# Nanobody design review: an Fe2OG dioxygenase domain

The target, a bacterial Fe2OG dioxygenase domain-containing protein: MQTPAIYLKPDFLPASDELFKRLKKEVIWDERMRARKTASFGVAYDYSQISYAETEMPEFLQVICKDIENELGFLPNNCLLNFYLDGHSSMGFHSDSTDELAEGSGVAIVSLGSLRHIAYRSKEDKNQEYFYPLPAGGLLYMSASIQEEWLHAIPKEPGAGERISLTFRKIVKKA

The starting nanobody binder: QVQLQESGGGLVQAGGSLRLSCAASGNERGFALMGWYRQAPGKEREFVAAISRSGSANYADSVKGRFTISRDNAKNTVYLQMNSLKPEDTAVYYCASGAWDYWGQGTQVTVSS

The predicted pose of the binder on its target:
């Protein structure tokens, strides 16, 4: 099979505009990255350490976690937010680590705000690239197995407005 | 491990109907999201339909109104009812589960004019 086996549901989260405005106003954003602002809720994610003291996930994100469980069959315990301020904000081609993911789960991304595209590039054939829209309120899911064969990116997109992505994972302790 | 077995493919005249079945066995966690993809010769694999364990369905635009996905959780079986079939629906149809970690071997659907 030549295309990435992702799952897209464009009408996943109703009333996404209200959530976008709320997050933009209420989240305390980490601004150390140049390309985008970030925030994280729930179990620690960004290195091998797992914080024993659980970070509270806000109730409105917990509702989305339950919606993801109903759709995909795993209950996320972490949400990494990325705030793209305009079309020059981007995320370069990479693959996510799967070492900390619960078995049978992957990466679920809910998009808010301006439409952007996700690009996939085959690790085996650099000329195989695919682009998919990420509309407001939409869900994209990537299984762990996709990370072995594909790089993905949020390319620069001149003229695009503000976007927040909610990247949900189920994180488990590493041995 | 999840194993998937498709059935119900075949030859049908345009305008006709077929019902595909996919029986799943193995790890029950892999049955939360199940769906169908198809691939015609020389073309890329494309999404057809998916259904969650709770029955929430999602369809590709090209099949909306003609195809219906359903599931029987007691039998761990997903179905694709295909009505008003067109020659462009000719493809190998693949069942997928475990949020696309598991795939069946495929069943041929051929729609003659």
């Amino acid at each position: 099979m030549q295309t990435p086996a992702i799952y897209l549901k464009p009408d996943f989260l109703p009333a996404s505009d209200e959530l976008f405005k709320r997050l933009k106003k209420e989240v305390i954003w980490d601004e150390r990255m140049r390309a985008r602002k970030t925030a994280s809720f729930g179990v620690a994610y960004d290195y091998s350490q797992i914080s024993y003291a659980e970070t509270e996930m806000p109730e409105f994100l917990q509702v989305i976690c339950k919606d993801i469980e109903n759709e995909l069959g795993f209950l996320p315990n972490n949400c990494l937010l990325n705030f793209y301020l305009d079309g020059h904000s981007s995320m370069g081609f990479h693959s996510d680590s799967t070492d900390e993911l619960a078995e049978g789960s992957g990466v679920a991304i809910v998009s808010l705000g301006s439409l952007r595209h996700i690009a996939y590039r085959s690790k085996e054939d650099k000329n195989q690239e695919y682009f998919y829209p990420l509309p407001a309120g939409g869900l994209l899911y990537m299984s762990a197995s996709i990370q072995e064969e594909w790089l993905h990116a949020i390319p620069k997109e001149p003229g695009a407005g503000e976007r927040i992505s909610l990247t949900f994972r189920k994180i488990v302790k590493k041995a | 491990q999840v194993q998937l077995q498709e059935s119900g493919g075949g030859l049908v005249q345009a305008g006709g109907s077929l019902r595909l079945s996919c029986a799943a066995s193995g790890n029950e966690r892999g049955f939360a999201l199940m769906g169908w993809y198809r691939q015609a010769p020389g073309k890329e694999r494309e999404f057809v339909a998916a259904i969650s364990r709770s029955g929430s369905a999602n369809y590709a635009d090209s099949v909306k109104g003609r195809f219906t996905i359903s599931r029987d959780n007691a039998k761990n079986t997903v179905y694709l009812q295909m009505n008003s079939l067109k020659p462009e629906d000719t493809a190998v149809y693949y069942c997928a589960s475990g949020a696309w970690d598991y795939w069946g071997q495929g069943t041929q659907v051929t729609v003659s004019s």

The site centred on the target's Ile6–Lys9 strand, flanked by helical Glu71 and by Tyr141, Ser143 and Ser145. Numbering is sequential along each chain, without an antibody scheme.

All structures and outcomes here were computed, and none was measured. Each candidate carried substitutions in the template, the best binder so far, which changed only where stated.

## 1. S52T and R53W

In CDR2, Ser52 rested against target Glu71, while Arg53 had no steady partner. The variant showed much poorer predicted binding and no reliable pose. Either added bulk may have crowded the target helix.

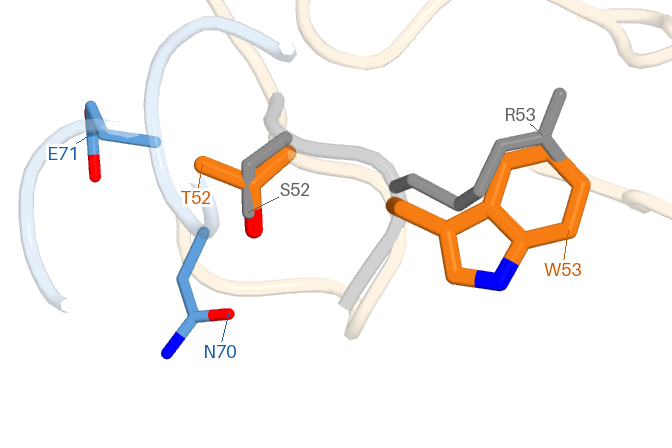
S52T and R53W overlaid on the template's pose near target Asn70 and Glu71, with old side chains gray, new ones orange and target residues blue. Only one of the repeated predictions is pictured each time, with dashes for its possible hydrogen bonds; a bond that most other predictions lack is treated as absent in the text.

## 2. R29T and L33Q

In CDR1, Arg29 grazed target Glu103 and Gly104, and Leu33 packed against target Tyr7. The modelled bond with the target was far weaker than the template's, with no dependable placement. Polar glutamine may suit that aromatic surface poorly, though R29T could also have contributed.

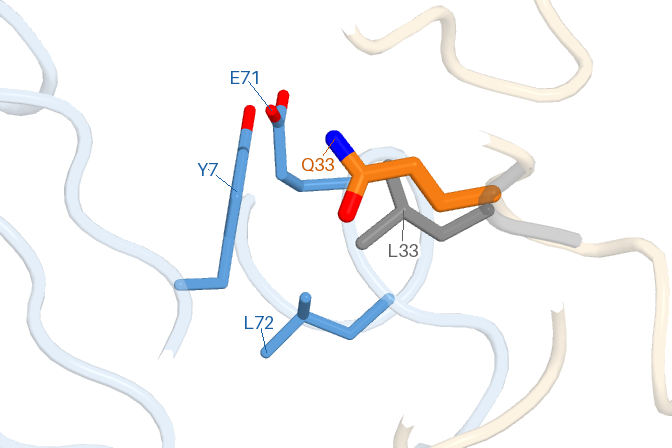
L33Q overlaid on the template's pose near target Tyr7, Glu71 and Leu72.

## 3. L33G, S56A and A99S

Leu33 touched target Tyr7, Ser56 hydrogen-bonded to target Lys9, and Ala99 in CDR3 met target Tyr141. The result was predicted to be a much looser binder, its position uncertain. Removing a hydrophobic side chain and a hydrogen-bonding hydroxyl together plausibly cost too much.

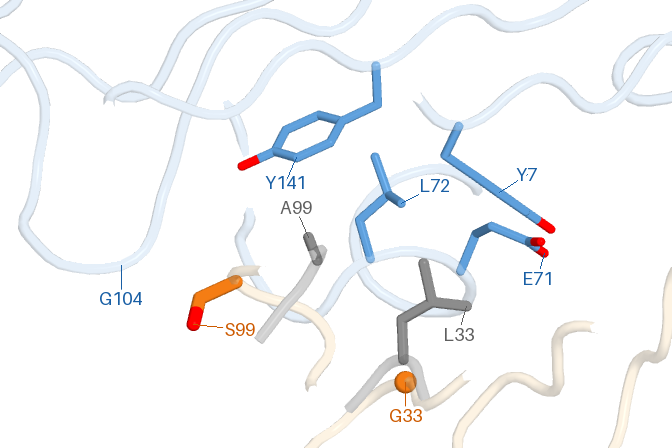
A99S and L33G overlaid on the template's pose near target Tyr7 and Tyr141.

## 4. A32L

Ala32 only brushed target Leu72 and Gly73. This candidate fell far short of the template in predicted binding and found no convincing pose. With just one substitution, the likeliest explanation was too little room for leucine.

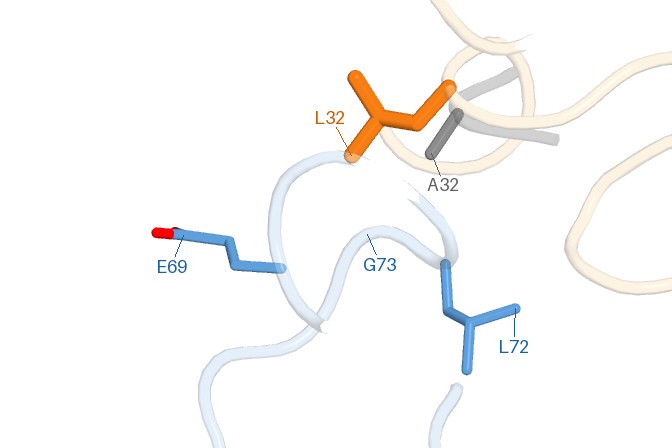
A32L beside target Glu69, Leu72 and Gly73.

## 5. S54T and A57T

Ser54 lay at the edge of target Asn70, and Ala57 at the edge of target Lys9. Predicted affinity climbed, and this candidate became the template. Thr54 packed against Asn70, whereas Thr57 stayed peripheral. Threonine keeps a hydroxyl and adds a methyl, which may have improved the fit at 54.

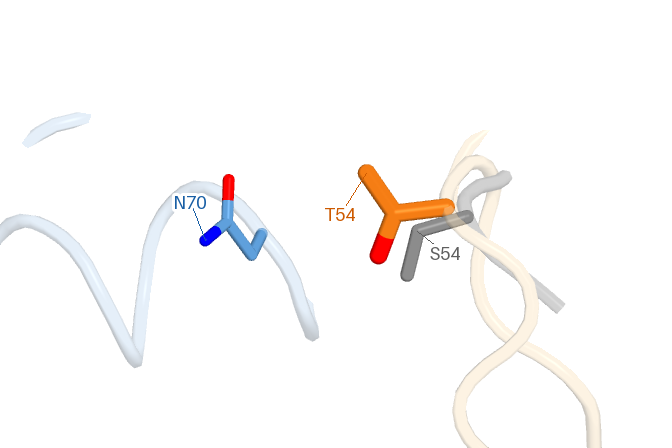
S54T beside target Asn70.

## 6. N58M, A99M and W100A

Asn58 hydrogen-bonded to target Tyr7 and the Leu8 backbone and touched Lys9. Ala99 met target Tyr141. Trp100 covered target Ala5, Ile6 and Tyr7, hydrogen-bonding to the Ile6 backbone. The variant showed better predicted binding and became the template.

The pose shifted. Met58 lay against target Tyr7 and Leu8, while Met99 spanned target Ala5, Tyr7 and Tyr141, its backbone hydrogen-bonding to Ser143. Ala100 made little contact. Binder Ala32 gained packing with target Leu72, and Leu33 with target Tyr141. In the framework, Tyr37 lost its bond to target Ile6, Phe47 left target Tyr7, and Glu44 moved from target Thr3 to Gln2. The flexible methionines seemed to take over the tryptophan's hydrophobic role, although no substitution was isolated.

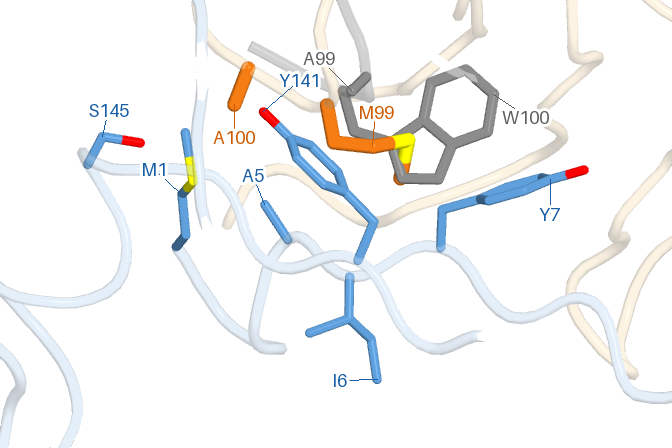
A99M and W100A near target Ala5, Ile6, Tyr7 and Tyr141.

## 7. T54S, M58N and M99A

Thr54 now touched target Asn70 and hydrogen-bonded to Glu71, while both methionines lay against target Tyr7. With these starting residues restored, the computed bond was far weaker and the pose unresolved. Since Trp100 was still absent, the target strand probably had too little hydrophobic cover.

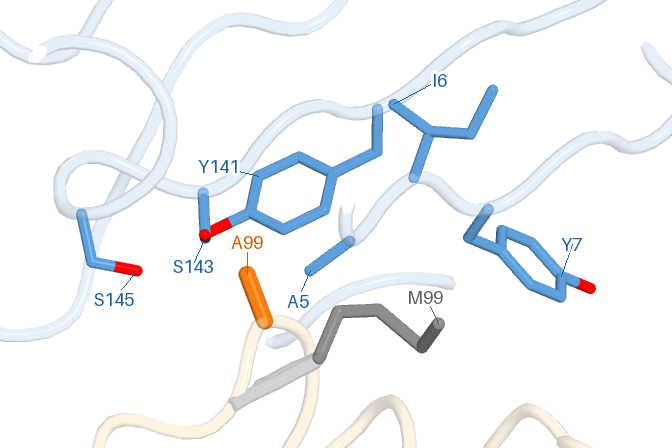
M99A overlaid on the template's pose near target Ala5, Tyr7 and Tyr141.

## 8. L33F, R53K and T54V

Leu33 bridged target Tyr7 and Tyr141, Arg53 touched target Asn70, and Thr54 bonded to target Glu71. The model predicted a much looser binder and could not place it reliably. Valine lacks threonine's hydroxyl, and phenylalanine may have crowded the tyrosines, but the causes could not be separated.

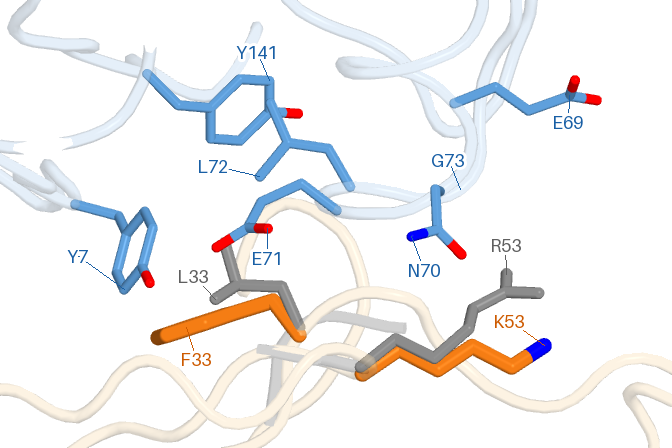
L33F and R53K overlaid on the template's pose near target Tyr7, Asn70 and Tyr141.

## 9. R29D and L33M

Arg29 formed a salt bridge with target Glu69, and Leu33 contacted both target tyrosines. This candidate badly underperformed the template in predicted binding, with no settled pose. Aspartate could have repelled Glu69, and methionine may not have matched leucine's branched shape.

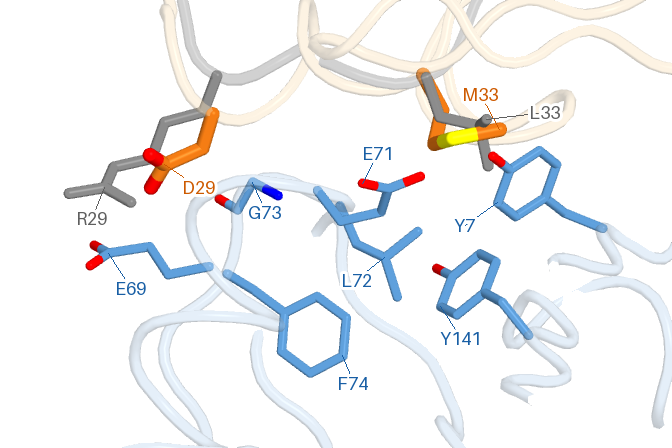
L33M and R29D near target Tyr7, Glu69 and Tyr141.

## 10. A32Y and L33Y

Ala32 sat against target Leu72, and Leu33 against target Tyr7 and Tyr141. Predicted affinity dropped sharply, and no clear binding mode emerged. Two aromatic rings probably overfilled the space, consistent with A32L.

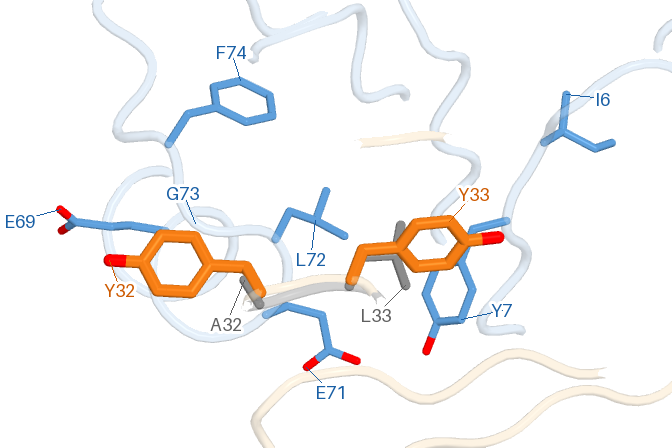
L33Y and A32Y overlaid on the template's pose near target Tyr7 and Leu72.

## 11. L33W and G98A

Leu33 packed against the same target tyrosines, while Gly98 skimmed target Tyr141 and Ser143. The variant showed far poorer predicted binding, without a trustworthy pose. Tryptophan may have been too large, or alanine may have restricted the CDR3 backbone.

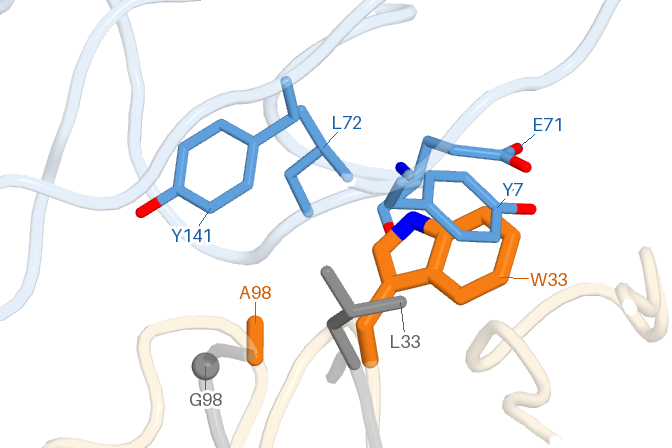
L33W and G98A overlaid on the template's pose near target Tyr7 and Tyr141.

## 12. L33A and S52T

Alongside Leu33's tyrosine contacts, Ser52 touched target Tyr7 and hydrogen-bonded to target Glu71. The modelled bond was much weaker than the template's, and the placement doubtful. Alanine could have left a cavity, while threonine's methyl could have disturbed the Glu71 bond.

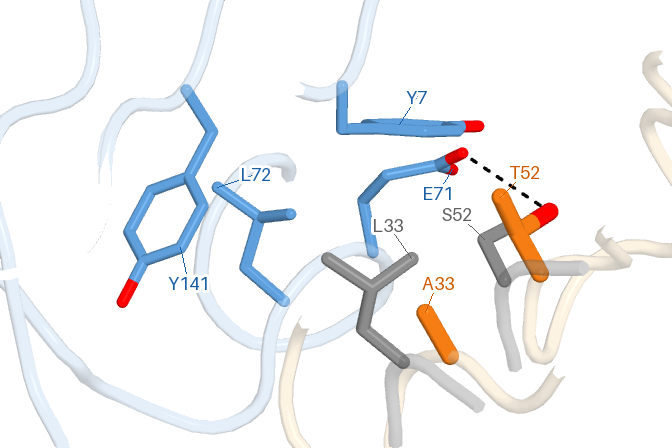
S52T and L33A near target Tyr7, Glu71 and Tyr141.

## 13. A32D, T57I and A100S

Ala32 met target Leu72. Thr57 grazed target Tyr7, and Ala100 grazed target Ala5 and Ser145. The result was predicted to bind more loosely than the template.

Asp32 touched target Gly73 instead, Ile57 remained marginal, and Ser100 hydrogen-bonded to target Ser143 and Ser145. Binder Arg53 reached target Glu71, and Ser56 traded its bonds to target Tyr7 for bonds to Lys9 and Glu71. The new polar contacts apparently did not repay those lost at Leu72 and Tyr7.

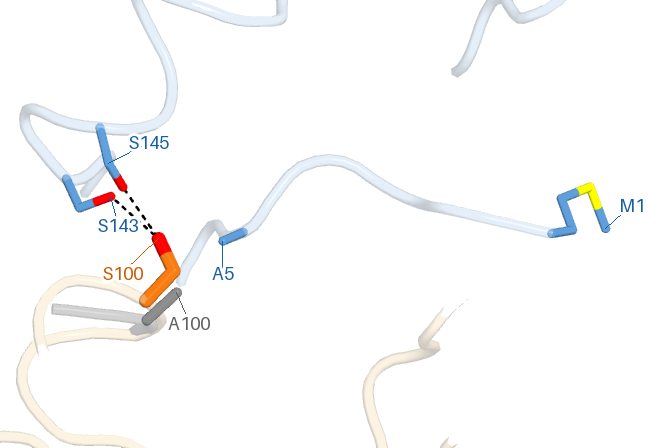
A100S near target Ala5, Ser143 and Ser145.

## 14. S56R

Ser56 hydrogen-bonded to target Tyr7 through both backbone and side chain, and touched target Lys9. This candidate trailed the template widely in predicted binding and had no credible pose. Arginine removed the short hydroxyl and probably put bulk and positive charge too near Lys9.

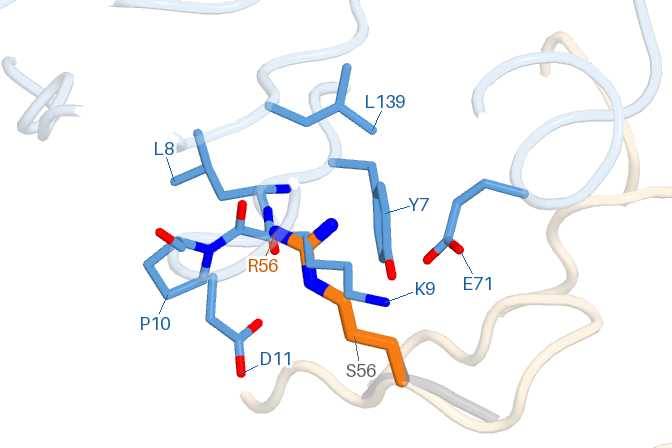
S56R overlaid on the template's pose near target Tyr7, Lys9 and Glu71.

## 15. G30L

Gly30 in CDR1 had no consistent target contact. Predicted affinity climbed steeply, and this candidate became the template. Leu30 packed onto target Gly104, binder Arg53 gained a hydrogen bond to the target Asn70 backbone, and binder Asp101 gained one to target Ser145. Glycine leaves the target backbone accessible, which may have suited leucine. Replacing the binder's own glycine may also have steadied CDR1.

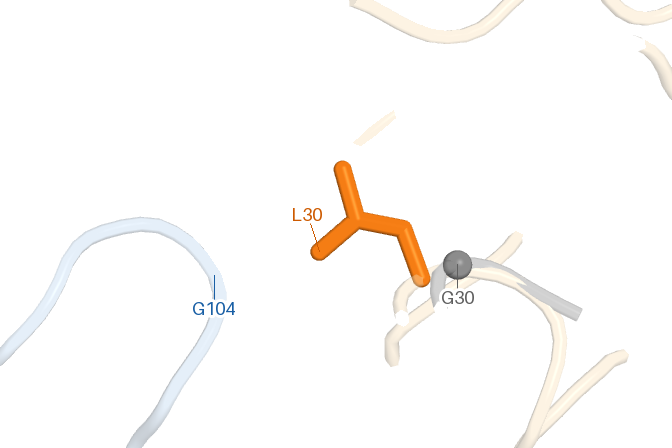
G30L beside target Gly104.

## 16. T57A

Thr57 made only glancing contact with target Tyr7. The variant showed essentially unchanged predicted binding, and the template kept threonine. Ala57 had no steady partner. This suggested that S54T explained the gain in candidate 5, although the background had since changed.

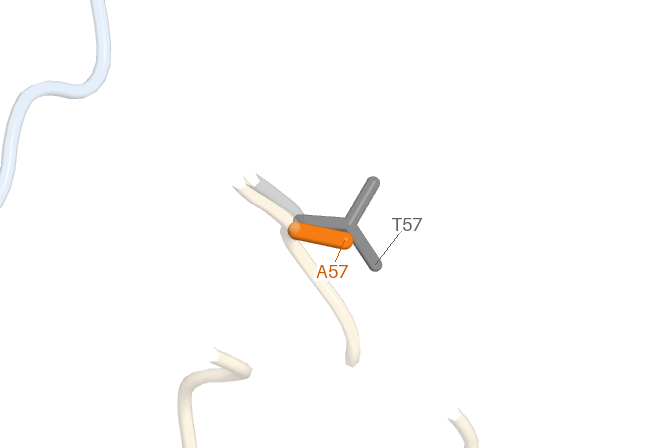
T57A, with no target residue close enough to be drawn.

## 17. L30K and S56V

Leu30 rested on target Gly104, and Ser56 bonded to target Tyr7 beside Lys9. The modelled bond with the target was far weaker, and the pose undetermined. Lysine put charge at a packing contact and valine removed a hydroxyl, so either could have been responsible.

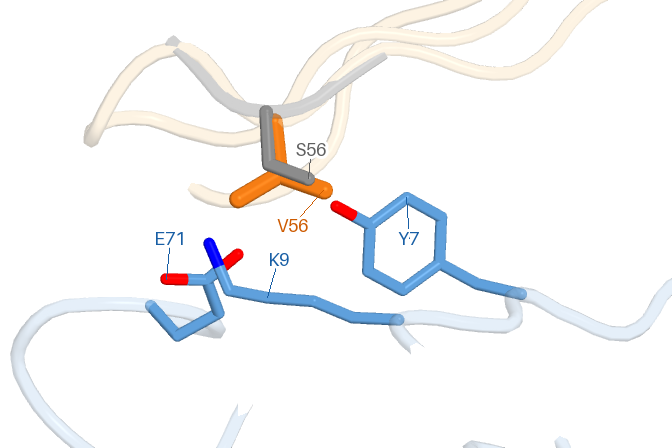
S56V overlaid on the template's pose near target Tyr7, Lys9 and Glu71.

## The final design

Candidate 15 was the best overall, carrying G30L, S54T, A57T, N58M, A99M and W100A. Its interface was modelled with confidence, and its predicted binding far exceeded the starting design's.

Final sequence: QVQLQESGGGLVQAGGSLRLSCAASGNERLFALMGWYRQAPGKEREFVAAISRTGSTMYADSVKGRFTISRDNAKNTVYLQMNSLKPEDTAVYYCASGMADYWGQGTQVTVSS

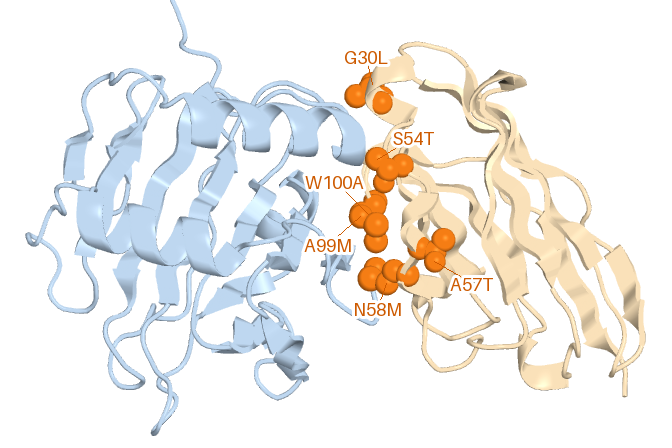
The final complex, with the target pale blue, the binder pale orange and side chains differing from the start as orange spheres.

## What this target wants

The predictions favored hydrophobic cover around target Tyr7, supplied by binder Leu33, Met58 and Met99, with Leu33 also reaching target Tyr141. Every replacement of Leu33 fared badly, though always alongside other substitutions. Leu30 against target Gly104 gave the clearest gain from one change.

They also favored small hydroxyl side chains in CDR2: Ser52 and Thr54 for target Glu71, and Ser56 for target Tyr7. Binder Arg53 bonded to the backbone of target Glu69 and Asn70, and binder Asp101 to target Ser145. Position 57 accepted alanine or threonine.

The firmest warnings were against bulk at binder position 32, where alanine fitted beside target Leu72, and against arginine at 56. Combined substitutions also argued against acidic residues at 29 or 32, lysine at 30, and removing the methionines once Trp100 was gone.